A minibinder against a Clostridium CdiI immunity protein

We start with a helical minibinder of 66 residues, which lays its first helix across a CdiI immunity protein domain-containing protein from Clostridium and adds contacts from its second helix. Nothing here is measured: the structures are predicted, and each effect comes from comparing computed interfaces.

The target sequence: MEWKEKLEIFLGGTFHQDIESPENAIKEYSDLWKESLLDITNAINNFMNSDLSIDEKNEFIERNTEIYFPAMQKEPIAWLNEVNIFFKKELLK

The starting design: SDRTDAEIIRIAREMALIRAKMYQARFGDREEVEARLRRFLREYFTKQGALELAADPELIEEIVRQ

Predicted structure:
Amino acid sequence: MEWKEKLEIFLGGTFHQDIESPENAIKEYSDLWKESLLDITNAINNFMNSDLSIDEKNEFIERNTEIYFPAMQKEPIAWLNEVNIFFKKELLK
Amino acid sequence: SDRTDAEIIRIAREMALIRAKMYQARFGDREEVEARLRRFLREYFTKQGALELAADPELIEEIVRQ
Repeated sequence: MEWKEKLEIFLGGTFHQDIESPENAIKEYSDLWKESLLDITNAINNFMNSDLSIDEKNEFIERNTEIYFPAMQKEPIAWLNEVNIFFKKELLK
Repeated sequence: SDRTDAEIIRIAREMALIRAKMYQARFGDREEVEARLRRFLREYFTKQGALELAADPELIEEIVRQ
């Protein structure tokens, strides 16, 4: 429950209609909120390991972002996994 | 599901903090940042089914000013 709310806040705050691109928003977030990256990666890990079905996970991501995933040719869950990998790499710097 | 208005408001404040910082970094104009935050809050409250909150300008301005 805490991870669901934390992930919802991250997605809804970061991925909006005024971003240059999802990739740019990810980089901007990591620069502005570096202290939150560990908490976000933990929230994403809990989300991925949750009892939600793949369809429920994809719907959660789509519902909470303003990203048009068909144009990216990626499932929302695959995109979010890439975000998590990027943040984990940032934490190692 | 069945979030209370208080929970909806708390989540909206936290999302607004993220958006405000990103808008300030990108646009730099306080009035433009505030206008975009108002639009976001109205849209978010509407999406949550909290239509009375979406129509509450005093609440929205309080959140924008934080």

At one end of the interface, binder R3 and R10 form salt bridges with target E8 and E5, respectively. In the middle, binder M15, I18 and R19 cover target I9, G12 and G13, where the glycines let a helix approach closely. Farther along, binder Y23, R26, R36 and R39 meet a target loop carrying H16, D18 and E20. All mutations are in the binder, and each variant is compared with its parent, the best design so far.

Take R3Y/M22L/A25R. Binder R3 pairs with target E8, M22 rests against target T14 and A25, and the binder's own A25 makes no lasting contact. Predicted affinity increases, and this becomes the parent. Y3 lies against target E8 and hydrogen bonds to it, L22 meets target T14 and E28, and R25 reaches target E28 and L32. The longer side chain at position 25 plausibly adds buried surface, but the three mutations share the credit.

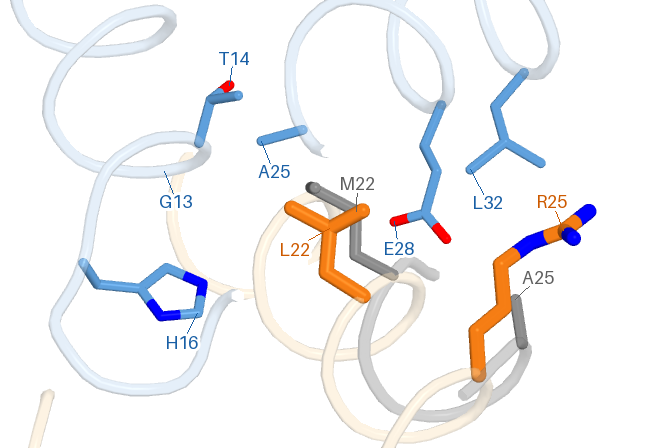
M22L and A25R near target T14, E28 and L32, with old side chains in gray, new ones in orange and target residues in blue. The close-ups each come from a single predicted structure, whose polar contacts are dashed; the text goes by what most predictions agree on, which may be fewer bonds.

In L22S/Y23N, we replace the leucine touching target T14 and E28 and the tyrosine covering target H16 and D18. The variant is superior by the score, and both mutations carry forward. S22 hydrogen bonds to target E28, while N23 only grazes the target loop. A small hydroxyl side chain may suit the polar surroundings of position 22.

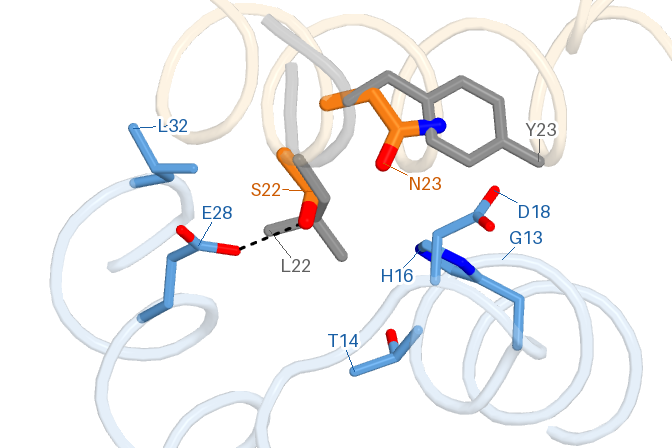
L22S and Y23N with target T14, H16, D18 and E28.

R19P changes an arginine that hydrogen bonds to the backbone of target G12 and lies over target G13 and H16. Predicted affinity decreases sharply, and the binder can no longer be placed reliably. Proline cannot supply that hydrogen bond and probably also distorts the main binding helix.

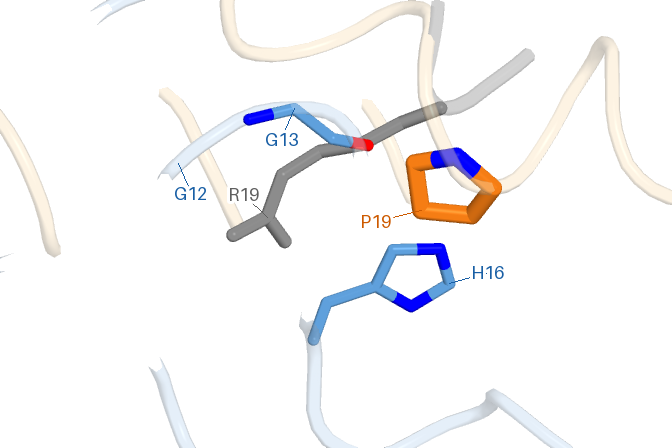
R19P, laid onto the parent's pose, with target G12, G13 and H16.

Next comes Y3H/M15H. Binder Y3 bonds to target E8, and M15 spreads over target E8, I9, G12 and G13. The pair is predicted to destabilize the complex greatly. H3 hardly reaches target E8, H15 retains only target I9 and G12, and binder I18 loses target Y29. A rigid, polar ring may follow this surface less well than methionine, though either mutation could be responsible.

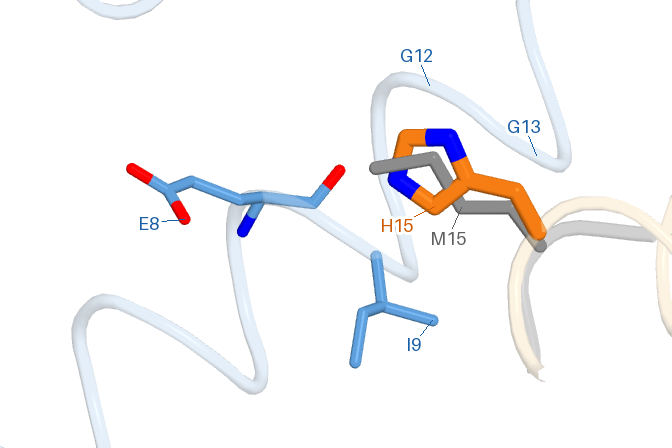
M15H with target E8, I9, G12 and G13.

K21R/R26K/R36M alters three basic residues: K21 touches target W33, R26 touches target I19, and R36 forms a salt bridge with target D18. This variant is inferior by the score. R21 gains a hydrogen bond to the backbone of target L32, but K26 and M36 make only glancing contact. A looser hold on the acidic loop is the likely cost, even though binder R39 now pairs with target D18.

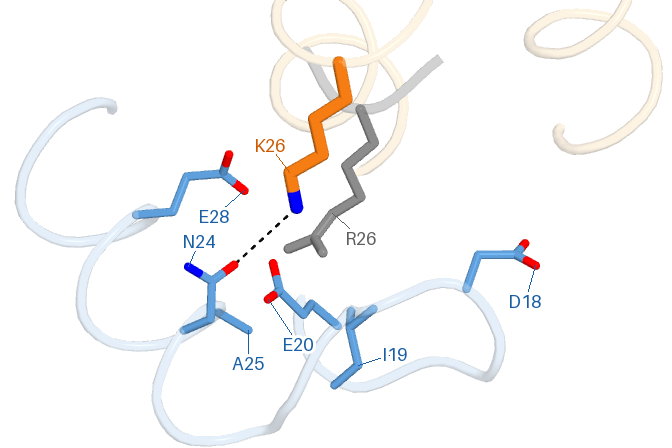
R26K with target D18, I19, E20, N24 and E28.

With N23Y, tyrosine returns in place of an asparagine that scarcely meets target H16 and D18. Predicted affinity increases, giving us a new parent. The ring covers both residues, and binder S22 now hydrogen bonds to target H16. Notice that this design differs from the first variant only by L22S. So serine accounts for the earlier gain, which came despite the asparagine.

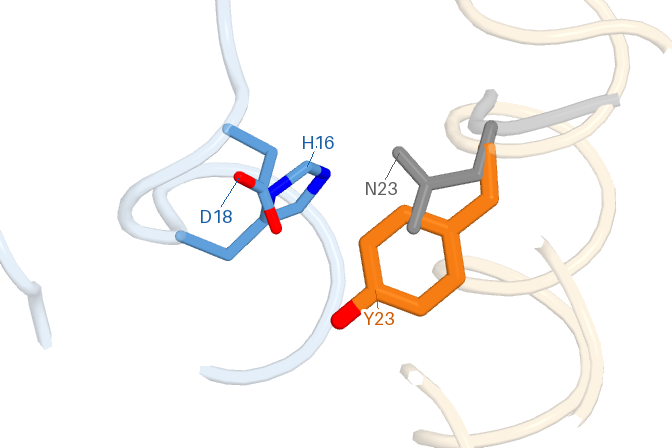
N23Y with target H16 and D18.

R42V replaces an arginine on the second helix that has no stable target contact. Predicted affinity is essentially unchanged, and the parent stays. Valine makes no contact either, as we might expect outside the interface.

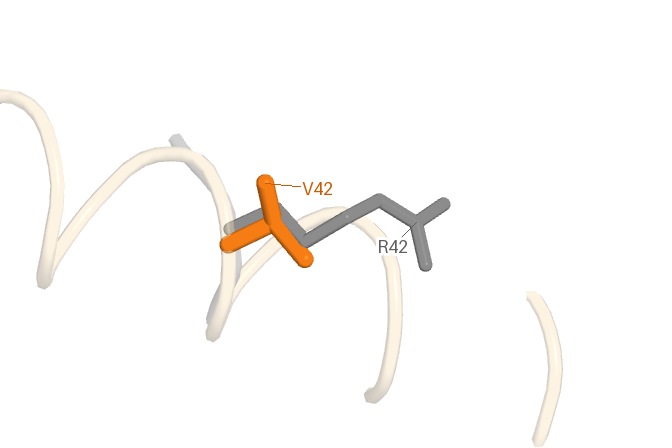
R42V, with no target residue near enough to draw.

Now consider Y3P/M15L, where the tyrosine bonds to target E8 and the methionine touches target E8, I9 and G12. Predicted affinity decreases. P3 has no lasting contact, and L15 keeps target I9 and G12 but misses target E8. Releasing that glutamate at both positions may explain the loss, although we cannot divide it between them.

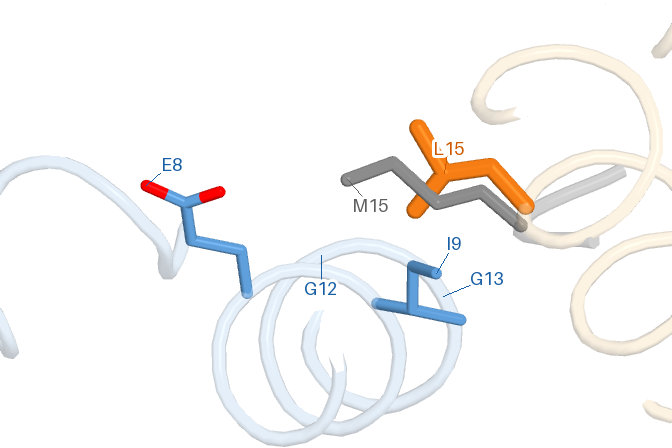
M15L with target E8, I9, G12 and G13.

R65H sits on the fourth helix, where the arginine has no stable target contact. The variant is superior by the score and becomes the parent. Histidine does not engage the target either, so the contacts leave this gain unexplained.

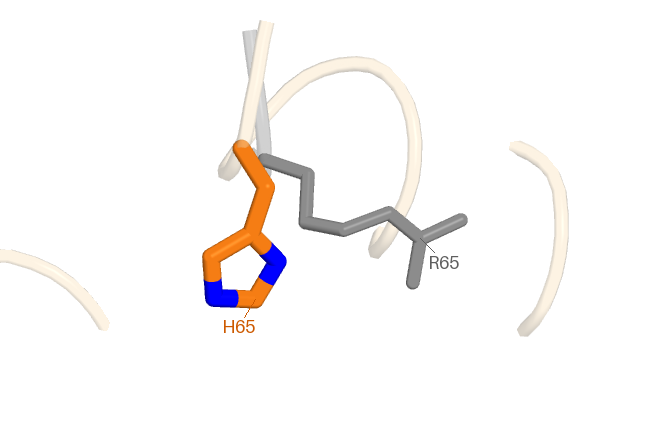
R65H, with no target residue near enough to draw.

R10Y exchanges the arginine paired with target E5 for an aromatic residue. The score is about level, and we keep the parent. Y10 merely brushes target E5 and I9, which suggests that this salt bridge is dispensable.

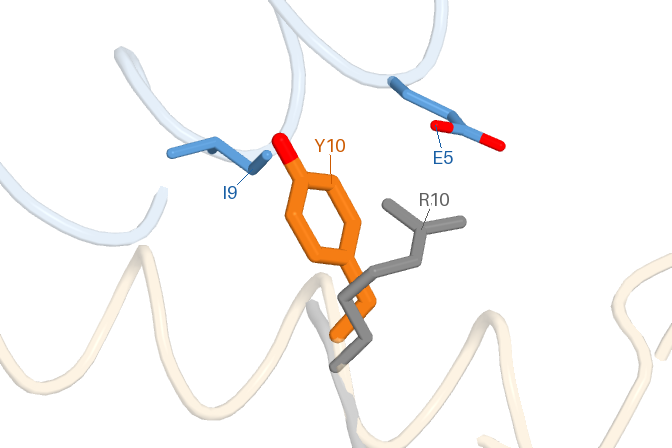
R10Y with target E5 and I9.

In R10L/M15N/R26W, that same arginine changes along with M15, which covers target I9 and G12, and R26, which bonds to the backbone of target D18 and touches target E20. The combination is far inferior by the score. L10 leaves the target, N15 gives up target I9 while bonding to the backbone of target G13, and W26 rests on target I19 and E20 without the arginine's hydrogen bond. Since position 10 tolerates tyrosine, suspicion falls mainly on the other two mutations.

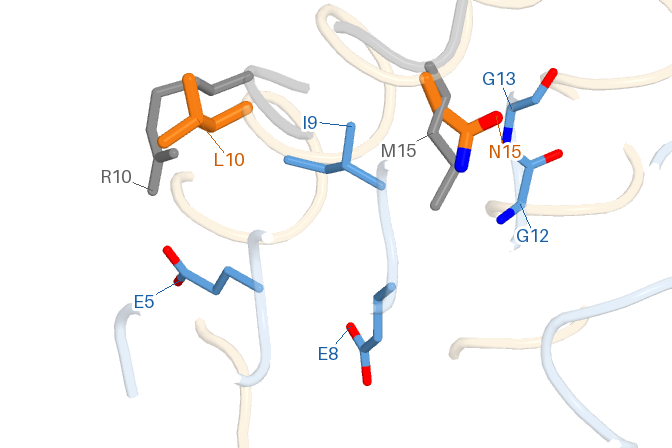
M15N and R10L with target E5, I9, G12 and G13.

Then we have I11H/I18H/K47D. Binder I11 lies against target E5 and I9, I18 nestles among target I9, G13, Y29 and W33, and K47 bonds to the backbone of target R63. These mutations are predicted to destabilize the complex substantially. H11 keeps its neighbours, but H18 loses target I9 and D47 disengages. Burying a polar ring in the hydrophobic site around position 18 is one plausible cause.

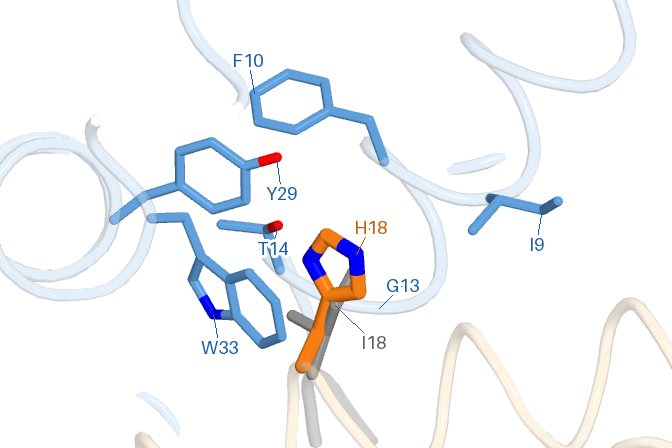
I18H with target I9, G13, Y29 and W33.

I11R changes only the isoleucine beside target E5 and I9. Predicted affinity decreases. The arginine keeps those contacts and even adds a salt bridge to target E8, but farther along, binder S22 switches from target H16 to target E28, and binder F27 loses target D18. Perhaps the longer side chain shifts how the helix sits.

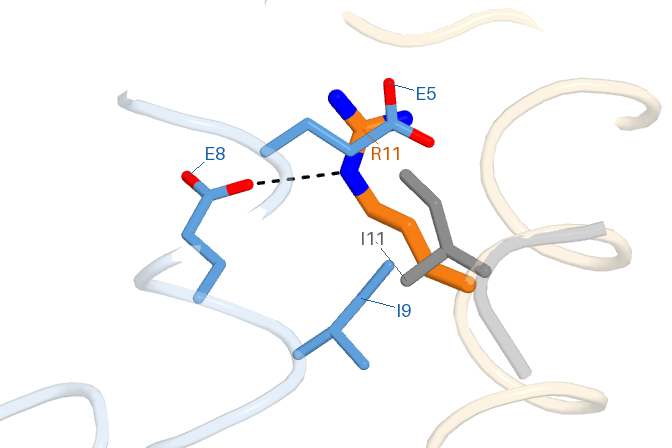
I11R with target E5, E8 and I9.

K47R swaps the lysine bonded to the backbone of target R63 for another basic residue. Predicted affinity holds about steady, and the parent is retained. R47 only skims target R63 and E66, so that hydrogen bond seems to contribute little.

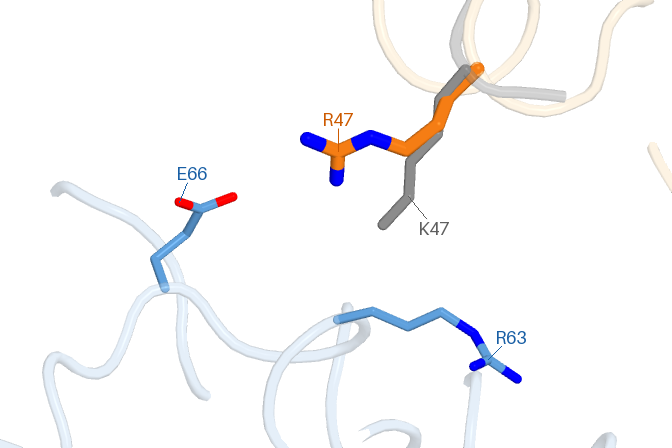
K47R with target R63 and E66.

For E14L/R25H, we begin with a glutamate touching target I9, close to the like charge of target E5, and an arginine lying along target E28 and L32. The variant roughly ties with the parent and is set aside. L14 keeps target I9, while H25 keeps both neighbours and hydrogen bonds to target E28. Preserved packing may matter more here than charge.

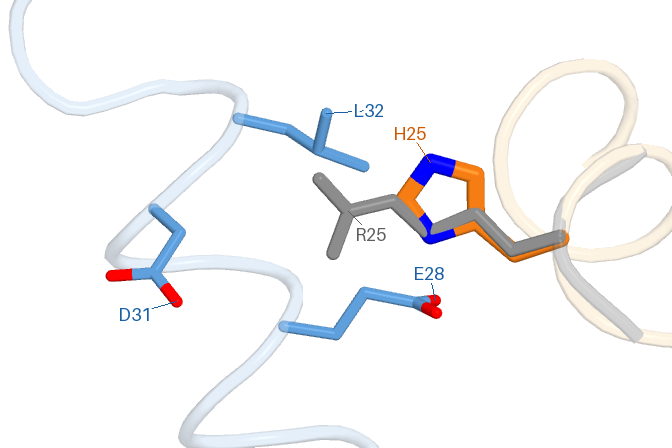
R25H with target E28, D31 and L32.

I18L/R19D/Y23L involves the isoleucine among target I9, G13, Y29 and W33, the arginine bonded to target G12, and the tyrosine over target H16 and D18. Predicted affinity decreases steeply. L18 loses target Y29 and D19 loses the backbone hydrogen bond, though L23 still touches the loop. Aspartate also brings negative charge toward an acidic target, which may add to the combined cost.

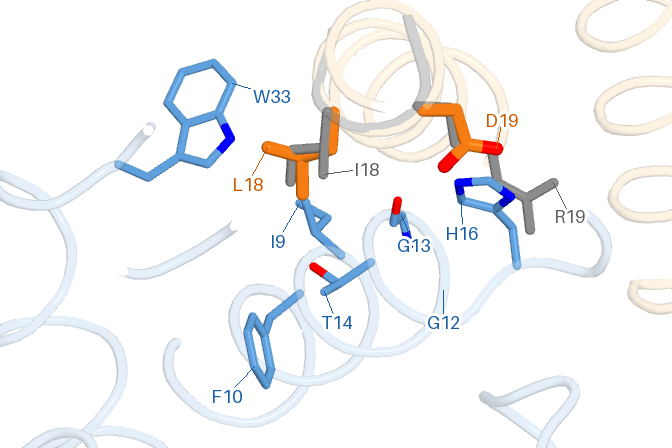
I18L and R19D with target I9, G12, G13, H16 and W33.

E14I/L17R changes the glutamate on target I9 and a leucine at the fringe of target W33. The complex is predicted to be about as stable as before, so neither mutation is kept. I14 still meets target I9 and R17 remains peripheral. Binder I18 loses its contact with target I9, so that contact alone is probably not decisive.

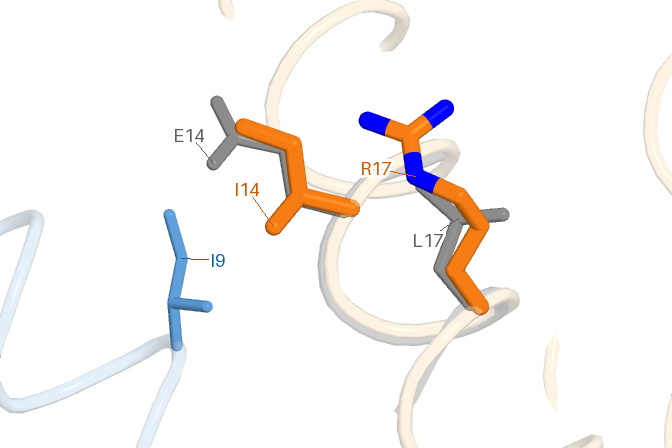
E14I and L17R with target I9.

I18F/K47S replaces the isoleucine beside target Y29 and W33 and the lysine bonded to target R63. By the score, the variant is greatly inferior. S47 makes no lasting contact, while F18 touches the same residues as isoleucine, so the contacts offer little explanation. Because K47R gives up the same hydrogen bond at no evident cost, a poor fit of the bulkier ring is the likelier cause.

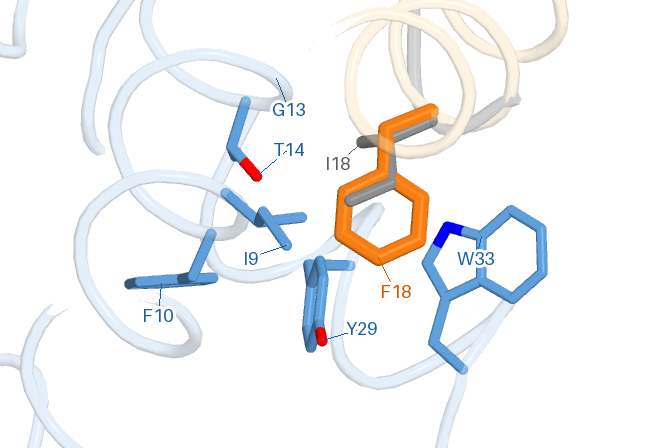
I18F with target I9, G13, Y29 and W33.

E14V acts alone on the glutamate next to target E5 and I9. Predicted affinity hardly moves, and the parent stands. Valine keeps the contact with target I9 and removes the like charge, suggesting that the repulsion is mild.

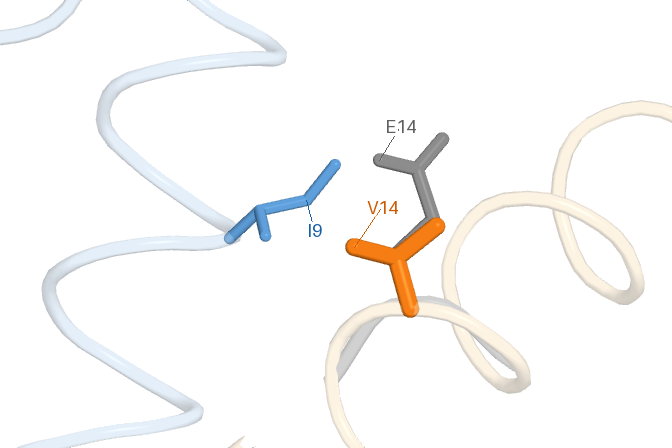
E14V with target I9.

The best design overall is R3Y/M22S/A25R/R65H, which is far superior to the start by the score and has a confidently predicted interface.

Its sequence: SDYTDAEIIRIAREMALIRAKSYQRRFGDREEVEARLRRFLREYFTKQGALELAADPELIEEIVHQ

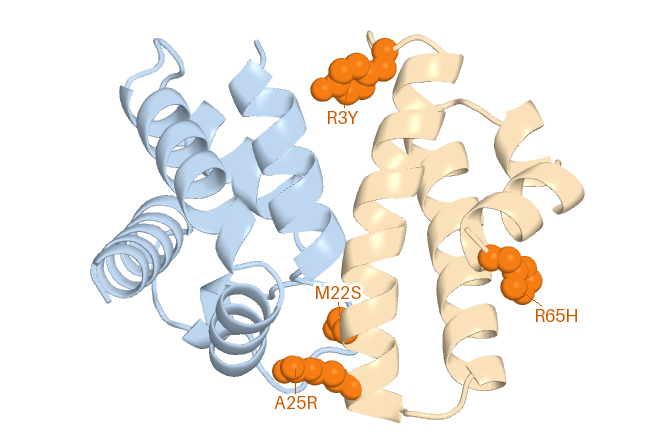
The final complex, with the target in pale blue, the binder in pale orange and side chains that differ from the start as orange spheres.

So what does this target want? At the centre, the predictions favor an unbroken binder helix with flexible, hydrophobic M15 over target I9 and G12, branched I18 against target Y29 and W33, and R19 reaching the backbone of target G12. Every variant that changes one of these fares worse, although positions 15 and 18 never change alone. At the target's H16 and D18 loop, the predictions favor small, polar S22 beside aromatic Y23, probably supported by R26 and R36. They prefer isoleucine to arginine at binder position 11, while Y3 and R25 have support only in combinations.

Binder positions 10, 14, 17, 25, 42 and 47 each tolerate at least one replacement, and the benefit of H65 remains unexplained. The predictions argue against proline or aspartate at position 19, polar residues at 15 and 18, and even reshaped hydrophobic residues there. An extra salt bridge or hydrogen bond is no guarantee of higher predicted affinity if the rest of the helix fits less well.